Q: The target is a bacterial CBM6 domain-containing protein: MFELGDGGIGVMPDPSDNPDNHHRPHHDAGTRISFELANVGDAGGNARVGVEVDGNFVEEWSSDFLNPGDPAVAGFVRLGRLGEGSHNVLIFVNPGSGSRDHTENTFDVV

The starting minibinder is: DLNRKVVLFVLAISREDPKVTYPISMIVRPRKLKKGIPIAIRFLKLGYPDFDEDKVDLKIWTEPL

Predicted starting complex, target first:
């Protein structure tokens, strides 16, 4: 069973696509999200996290193998360049050991 | 606004070269801001290979969602 961290989703300009060094999400830069994940179940395994932006599936992130009780790991997913305005990102853990967890955040791109 | 979330911004600025910065933002409830800051720093540490939390100055602020 995998669980998302209580810190929700971090949103940042993608360091690999931020030539003007913007300090917040910007239409002239890529956007990258971050999240934490932990194995809180009884068995080891690989976590799979689906990512949706504005209601559209964009990527599935996969963890390395995680033992129960391992320290939480961070995941990073590139969303690409997004237009100016408000966007919603939703992430969800695909059930492994019977767990379903999800979180979402709304953020502005300037 | 009853349970308004805010955007927590953390901008780390290298003391060695102030043109080098490490930005992140997160959506948090105001009562979770204290816990959100260490999480944001952890995301910077994991997300930027050259980030050294001991060699940066932090600018931290919030904005309305």
């Amino acid at each position: 069973m995998f669980e998302l961290g209580d810190g929700g989703i971090g949103v940042m300009p993608d360091p690999s696509d931020n030539p003007d060094n913007h300090h917040r999400p910007h239409h002239d830069a890529g956007t990258r999200i971050s999240f934490e994940l932990a194995n809180v179940g009884d068995a080891g395994g690989n976590a799979r996290v689906g990512v949706e932006v504005d209601g559209n599936f964009v990527e599935e992130w996969s963890s390395d193998f995680l033992n129960p009780g391992d320290p939480a790991v961070a995941g990073f997913v590139r969303l690409g360049r997004l237009g100016e305005g408000s966007h919603n990102v939703l992430i969800f853990v695909n059930p492994g050991s019977g767990s379903r967890d999800h979180t979402e955040n709304t953020f502005d791109v300037v | 606004d009853l349970n308004r979330k805010v955007v927590l911004f953390v901008l780390a600025i290298s003391r060695e070269d102030p043109k080098v910065t490490y930005p992140i933002s997160m959506i948090v409830r105001p009562r979770k801001l204290k816990k959100g800051i260490p999480i944001a720093i952890r995301f910077l540490k994991l997300g930027y290979p050259d980030f050294d939390e001991d060699k940066v100055d932090l600018k931290i602020w919030t904005e309305p969602l």

A: Every structure and binding verdict here comes from computation rather than measurement.

Q: The undocked starting binder has no reliable contacts. Does a mutant with aspartate in place of Ile24, tryptophan in place of Phe43 and valine in place of Glu63 outperform it?

A: No, it is predicted to underperform. It doesn't dock convincingly either, so contacts offer no explanation.

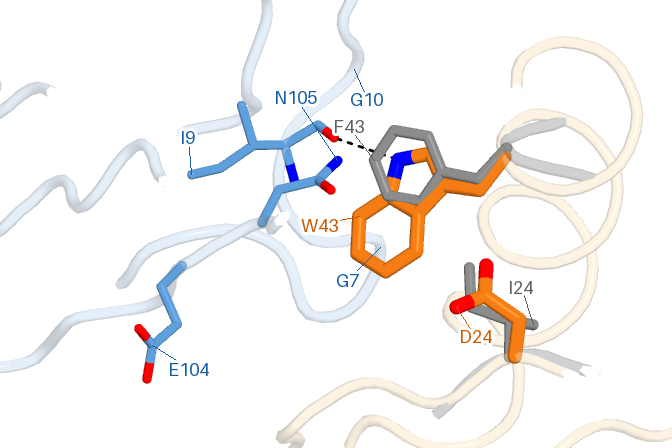
Binder Trp43 and Asp24 near target Gly10 and Asn105, with the old binder overlaid; old side chains are gray, new ones orange and target residues blue. Throughout, dashed lines are the polar contacts of just the one model drawn; a bond that most other predictions lack is treated as absent in the text.

Q: Does tyrosine in place of Phe43 alone, in the binder's helix, affect binding?

A: Not appreciably, in the prediction. Docking remains uncertain, and the parent sequence stays.

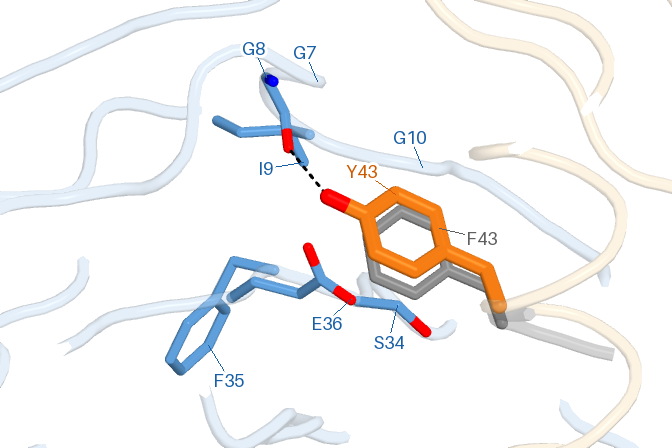
Tyrosine in place of Phe43, near target Ser34, Phe35 and Glu36.

Q: Which way does affinity shift with arginine in place of Val7, glutamate in place of Lys19 and arginine in place of Ile39?

A: Sharply upward, by prediction, and this becomes the parent sequence. The binder now docks. Arg7, on its first strand, hydrogen-bonds to target Asn105 and the Thr106 backbone and rests against Phe107. Helix residue Arg39 forms salt bridges with target Asp6 and Glu36, while loop residue Glu19 makes a backbone hydrogen bond to target Asn21. Charge pairing plausibly helps, though no substitution is isolated.

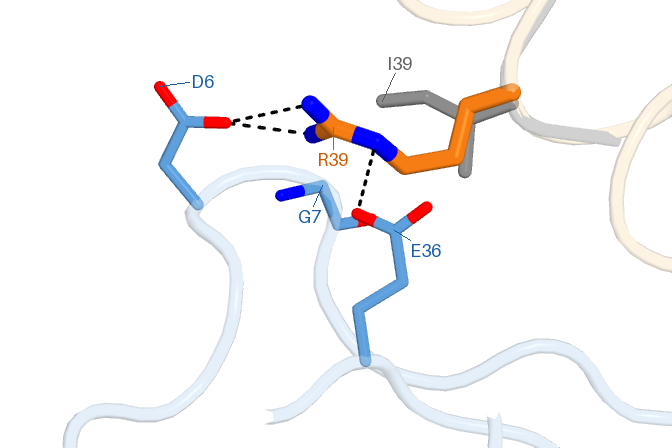
Arginine in place of Ile39, with target Asp6, Gly7 and Glu36.

Q: Phe9, on the first strand, lies against target Arg24. Does histidine in its place make a better binder?

A: No, a far poorer one is predicted, with no dependable pose. Phenylalanine may support this parent through the arginine contact or its own fold.

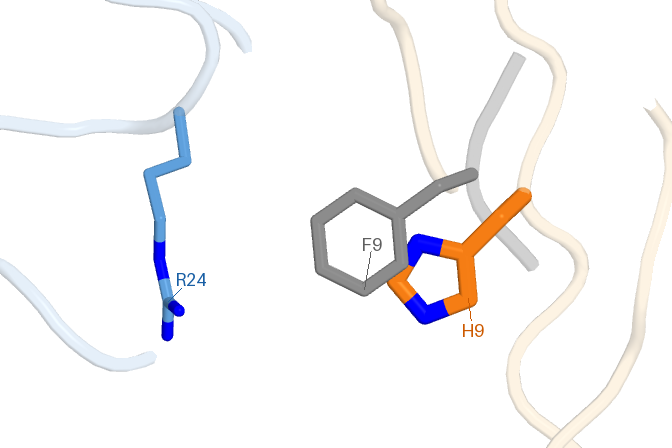
Histidine in place of Phe9, with target Arg24.

Q: Glu19 bonds to target Asn21, Ile27 on the second strand touches target Asn105, and helix residue Leu46 meets target Ala74 and Phe76. Is binding poorer with histidine, glutamine and isoleucine in their respective places?

A: Yes, much poorer, as modelled. His19 and Ile46 keep those contacts, and Gln27 hydrogen-bonds to target Asn105 and Thr106. However, binder Arg7 loses its Asn105 bond and binder Phe43 leaves target Ala74, so the new bonds may come at the expense of existing contacts.

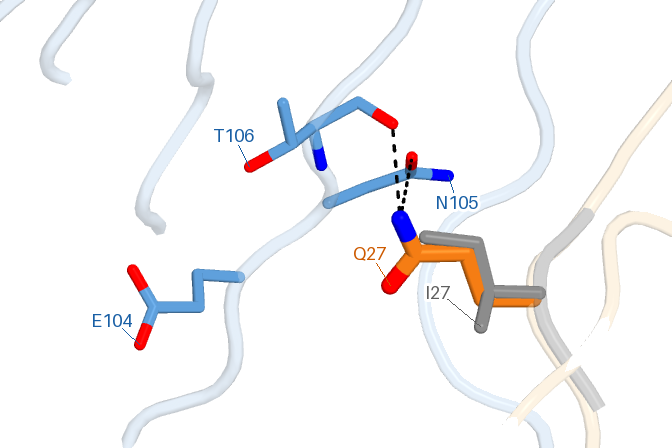
Glutamine in place of Ile27, with target Asn105 and Thr106.

Q: Phe9 touches target Arg24, its strand neighbor Leu11 touches target His23, and helix residue Arg42 bonds to target Glu36 and the Ala72 backbone. With leucine, glutamine and glutamate in their respective places, is binding predicted to drop?

A: Yes, steeply, and docking becomes unreliable. Glu42 would face the like-charged target Glu36, one possible cause among the substitutions.

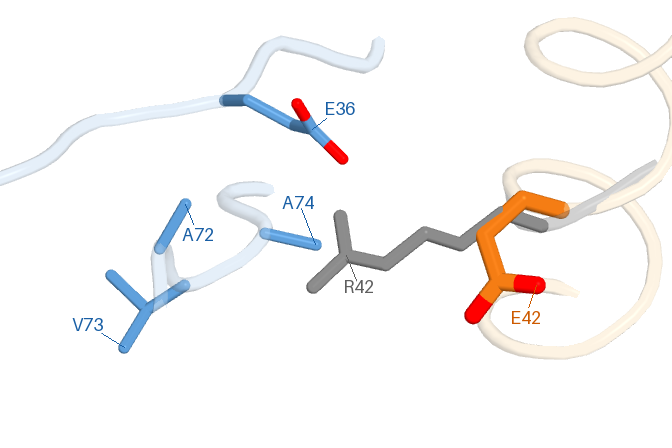
Glutamate in place of Arg42, with target Glu36 and Ala72.

Q: Does threonine in place of Ile27, glutamine in place of Arg42 and phenylalanine in place of Leu46, at those same contacts, outperform the parent sequence?

A: No, it is expected to underperform. Thr27 hydrogen-bonds to target Asn105 and Phe46 keeps leucine's partners, but Gln42 only grazes target Glu36. Losing that salt bridge without compensation may contribute.

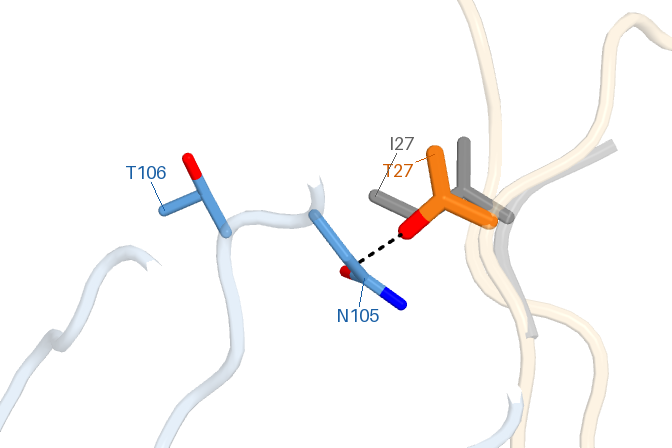
Threonine in place of Ile27, with target Asn105 and Thr106.

Q: Arg7 holds target Asn105 through Phe107, while Arg39 and Arg42 share target Glu36. Do tyrosine, glutamate and lysine in their respective places affect binding?

A: They seem to: predicted binding weakens greatly, leaving no trustworthy pose. Charge reversal at binder position 39, beside two target acids, is a likely contributor.

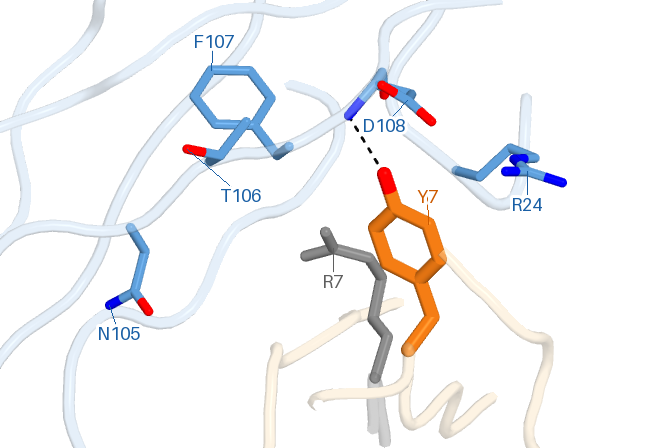
Tyrosine in place of Arg7, with target Asn105, Thr106 and Phe107.

Q: Leu11 touches target His23. In the helix, Gly36 has no stable partner and Gly47's backbone bonds to target Arg32. Where does affinity go with lysine in place of Leu11 and alanine in place of both glycines?

A: Far downward, by prediction. Lys11 loses His23, Ala36 finds no partner, and Ala47 trades its hydrogen bond for contact with target Met12. Binder Thr21 also leaves His23, suggesting that the interface shifts unfavorably.

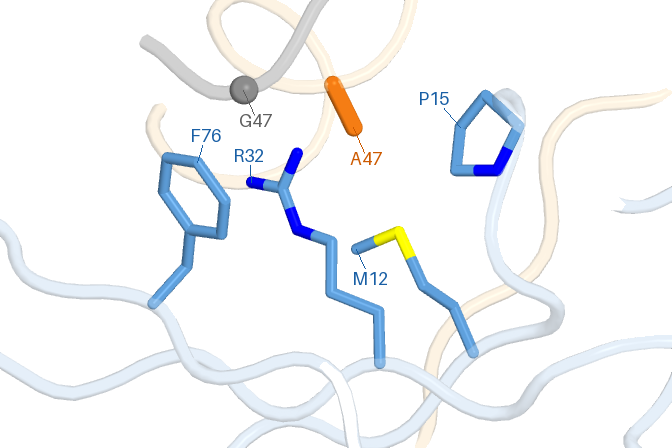
Alanine in place of Gly47, with target Met12 and Arg32.

Q: Arg7 bonds to target Asn105 and Thr106, Ser25 pairs with the target Val11 backbone, and third-strand Glu63 forms a salt bridge with target Arg24. Do glycine, alanine and arginine in their respective places make a better binder?

A: No, the prediction is far poorer, without convincing docking. Two hydrogen-bonding side chains disappear and an attraction becomes a likely repulsion; any of these could matter.

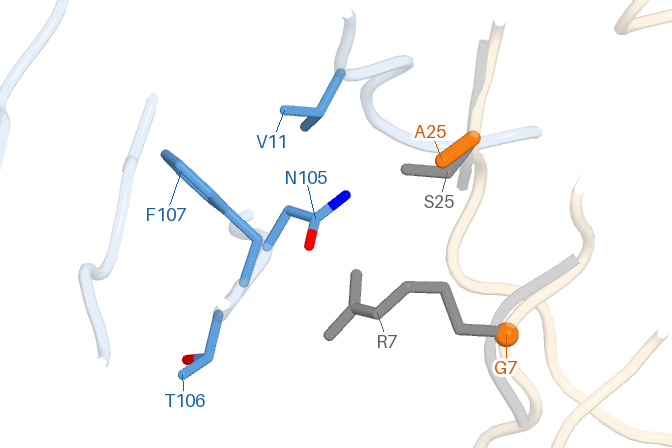
Alanine in place of Ser25 and glycine in place of Arg7, overlaid on the earlier pose, with target Val11 and Asn105 through Phe107.

Q: Phe9 touches target Arg24, while loop residue Pro30 and helix residue Lys34 have no lasting partners. Is binding poorer with histidine, leucine and alanine in their respective places?

A: No, it is predicted to be stronger, and this becomes the parent sequence. None of the new residues holds the target. Binder Lys32 gains a salt bridge to target Asp6, while Glu19 and Glu63 lose their bonds. Since His9 alone fares badly, Leu30, Ala34 or both presumably compensate, perhaps by repositioning the loop.

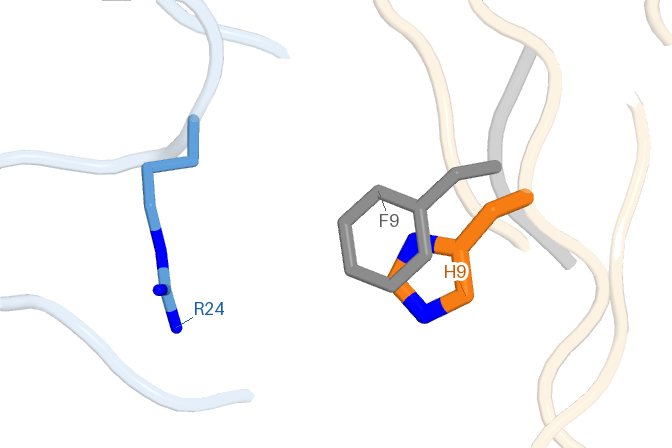
Histidine in place of Phe9, with target Arg24.

Q: Arg7 and Arg42 keep their bonds, and Phe43 sits against target Ser34, Phe35, Glu36 and Ala74. With asparagine, glutamine and tyrosine in their respective places, is binding predicted to drop?

A: Yes, heavily, with no reliable pose. Both strand and helix lose an arginine, so the cause cannot be singled out.

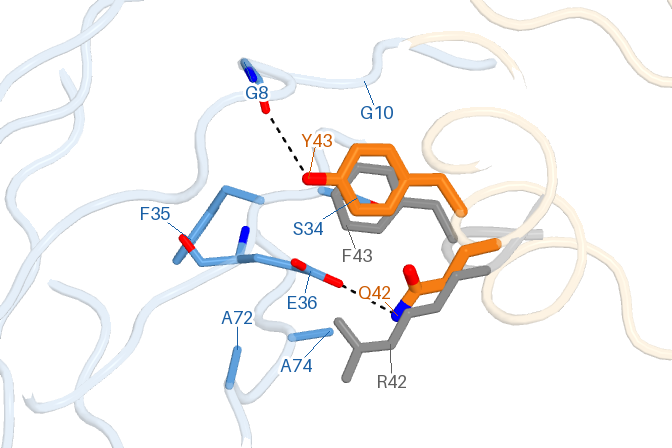
Tyrosine in place of Phe43 and glutamine in place of Arg42, with target Ser34, Glu36 and Ala74.

Q: Does leucine in place of Phe43 alone, on that same patch, outperform the parent sequence?

A: No, it is predicted to fall far short. Leucine retains target Ser34 and Glu36 but misses Phe35 and Ala74. The broader ring apparently covers this surface better.

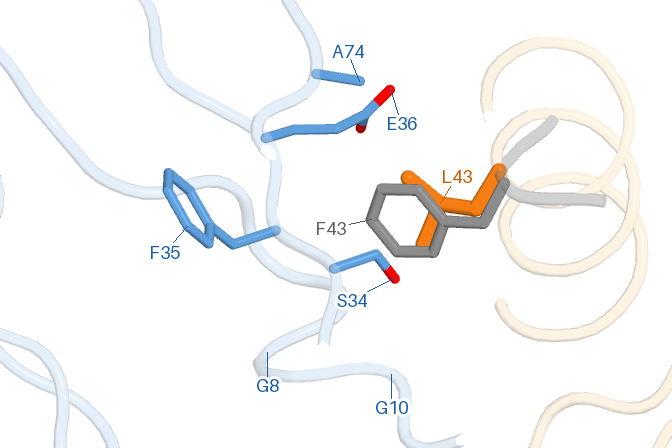
Leucine in place of Phe43, with target Ser34, Phe35, Glu36 and Ala74.

Q: Arg42 bonds to target Glu36 and Ala72. Does tryptophan in its place affect binding?

A: It seems to: modelled binding improves, giving a new parent sequence. Trp42 spreads across target Glu36, Ala72, Val73 and Ala74. Covering this largely nonpolar patch probably repays the lost salt bridge, as glutamine may be unable to do, and binder Arg39 still pairs with Glu36.

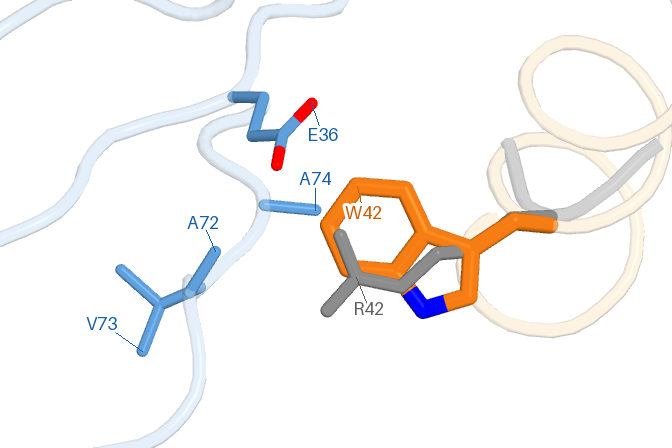
Tryptophan in place of Arg42, with target Glu36 and Ala72 through Ala74.

Q: Ile24, on the second strand, touches target Gly10 and Met12, Arg39 bridges the target acids, and Phe43 covers its patch. Where does affinity go with threonine, asparagine and leucine in their respective places?

A: Steeply downward, by prediction, and the pose becomes uncertain. Leu43 is already costly alone; losing charge and nonpolar bulk at the other positions may add to that.

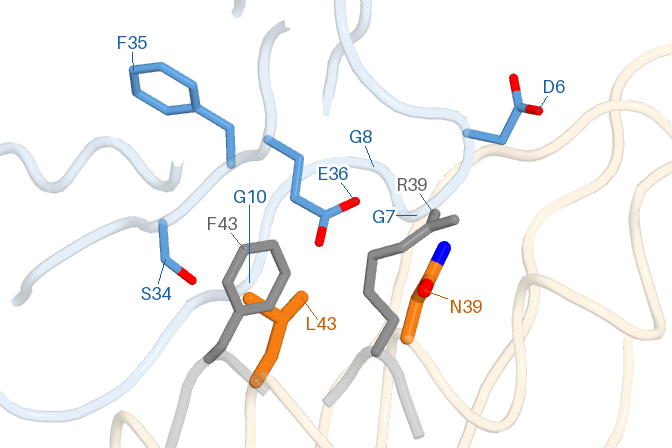
Leucine in place of Phe43 and asparagine in place of Arg39, with target Asp6, Phe35 and Glu36.

Q: Pro23, on the second strand, nestles against target Pro13 and His23. Does valine in its place make a better binder?

A: No, a poorer one is expected. Both contacts survive and binder Glu19 regains its bond, so contacts don't explain it. Proline's rigidity may matter.

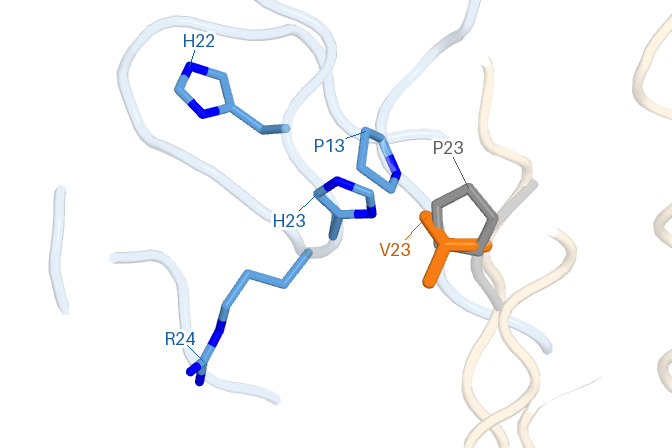
Valine in place of Pro23, with target Pro13 and His23.

Q: Arg7 bonds to the target Thr106 backbone and lies against Phe107. Is binding poorer with methionine in its place?

A: Yes, far poorer in the prediction. Methionine merely brushes target Asn105 and Thr106. It has length but lacks arginine's hydrogen-bond donors and charge, which this site seems to need.

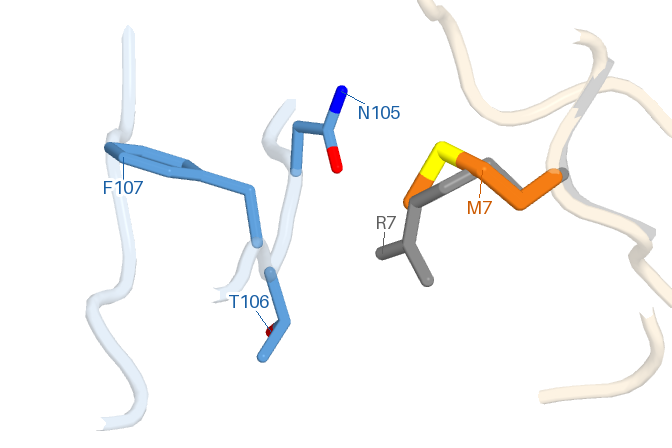
Methionine in place of Arg7, with target Asn105, Thr106 and Phe107.

Q: Which design is best overall?

A: The Trp42 mutant, which also carries Arg7, His9, Glu19, Leu30, Ala34 and Arg39, is predicted to bind far better than the start: DLNRKVRLHVLAISREDPEVTYPISMIVRLRKLAKGIPRAIWFLKLGYPDFDEDKVDLKIWTEPL

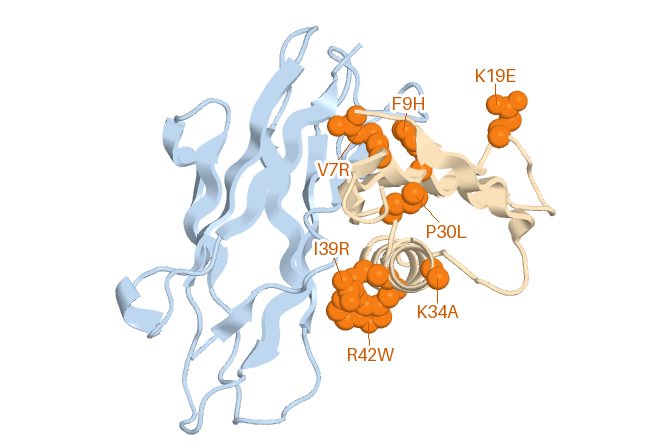
The final complex, target pale blue and binder pale orange, with side chains that differ from the start as orange spheres.

Q: What does this target want from a binder?

A: The predictions favor a strand pairing through binder Ser25 with target Val11, flanked by rigid Pro23 and nonpolar Ile24 and Ile27. Beside it, they favor a helix laying Trp42, Phe43 and Leu46 over the target surface around Phe35, Ala74 and Phe76. They also favor binder Arg7 at target Thr106 and Phe107, and positive Lys32 and Arg39 at target Asp6, with Arg39 also reaching Glu36.

The clearest substitutions to avoid in the binder are methionine at 7, valine at 23, leucine at 43, and histidine at 9 without its companions. Acids facing target Asp6 or Glu36 also look unfavorable, though that evidence comes only from combined substitutions.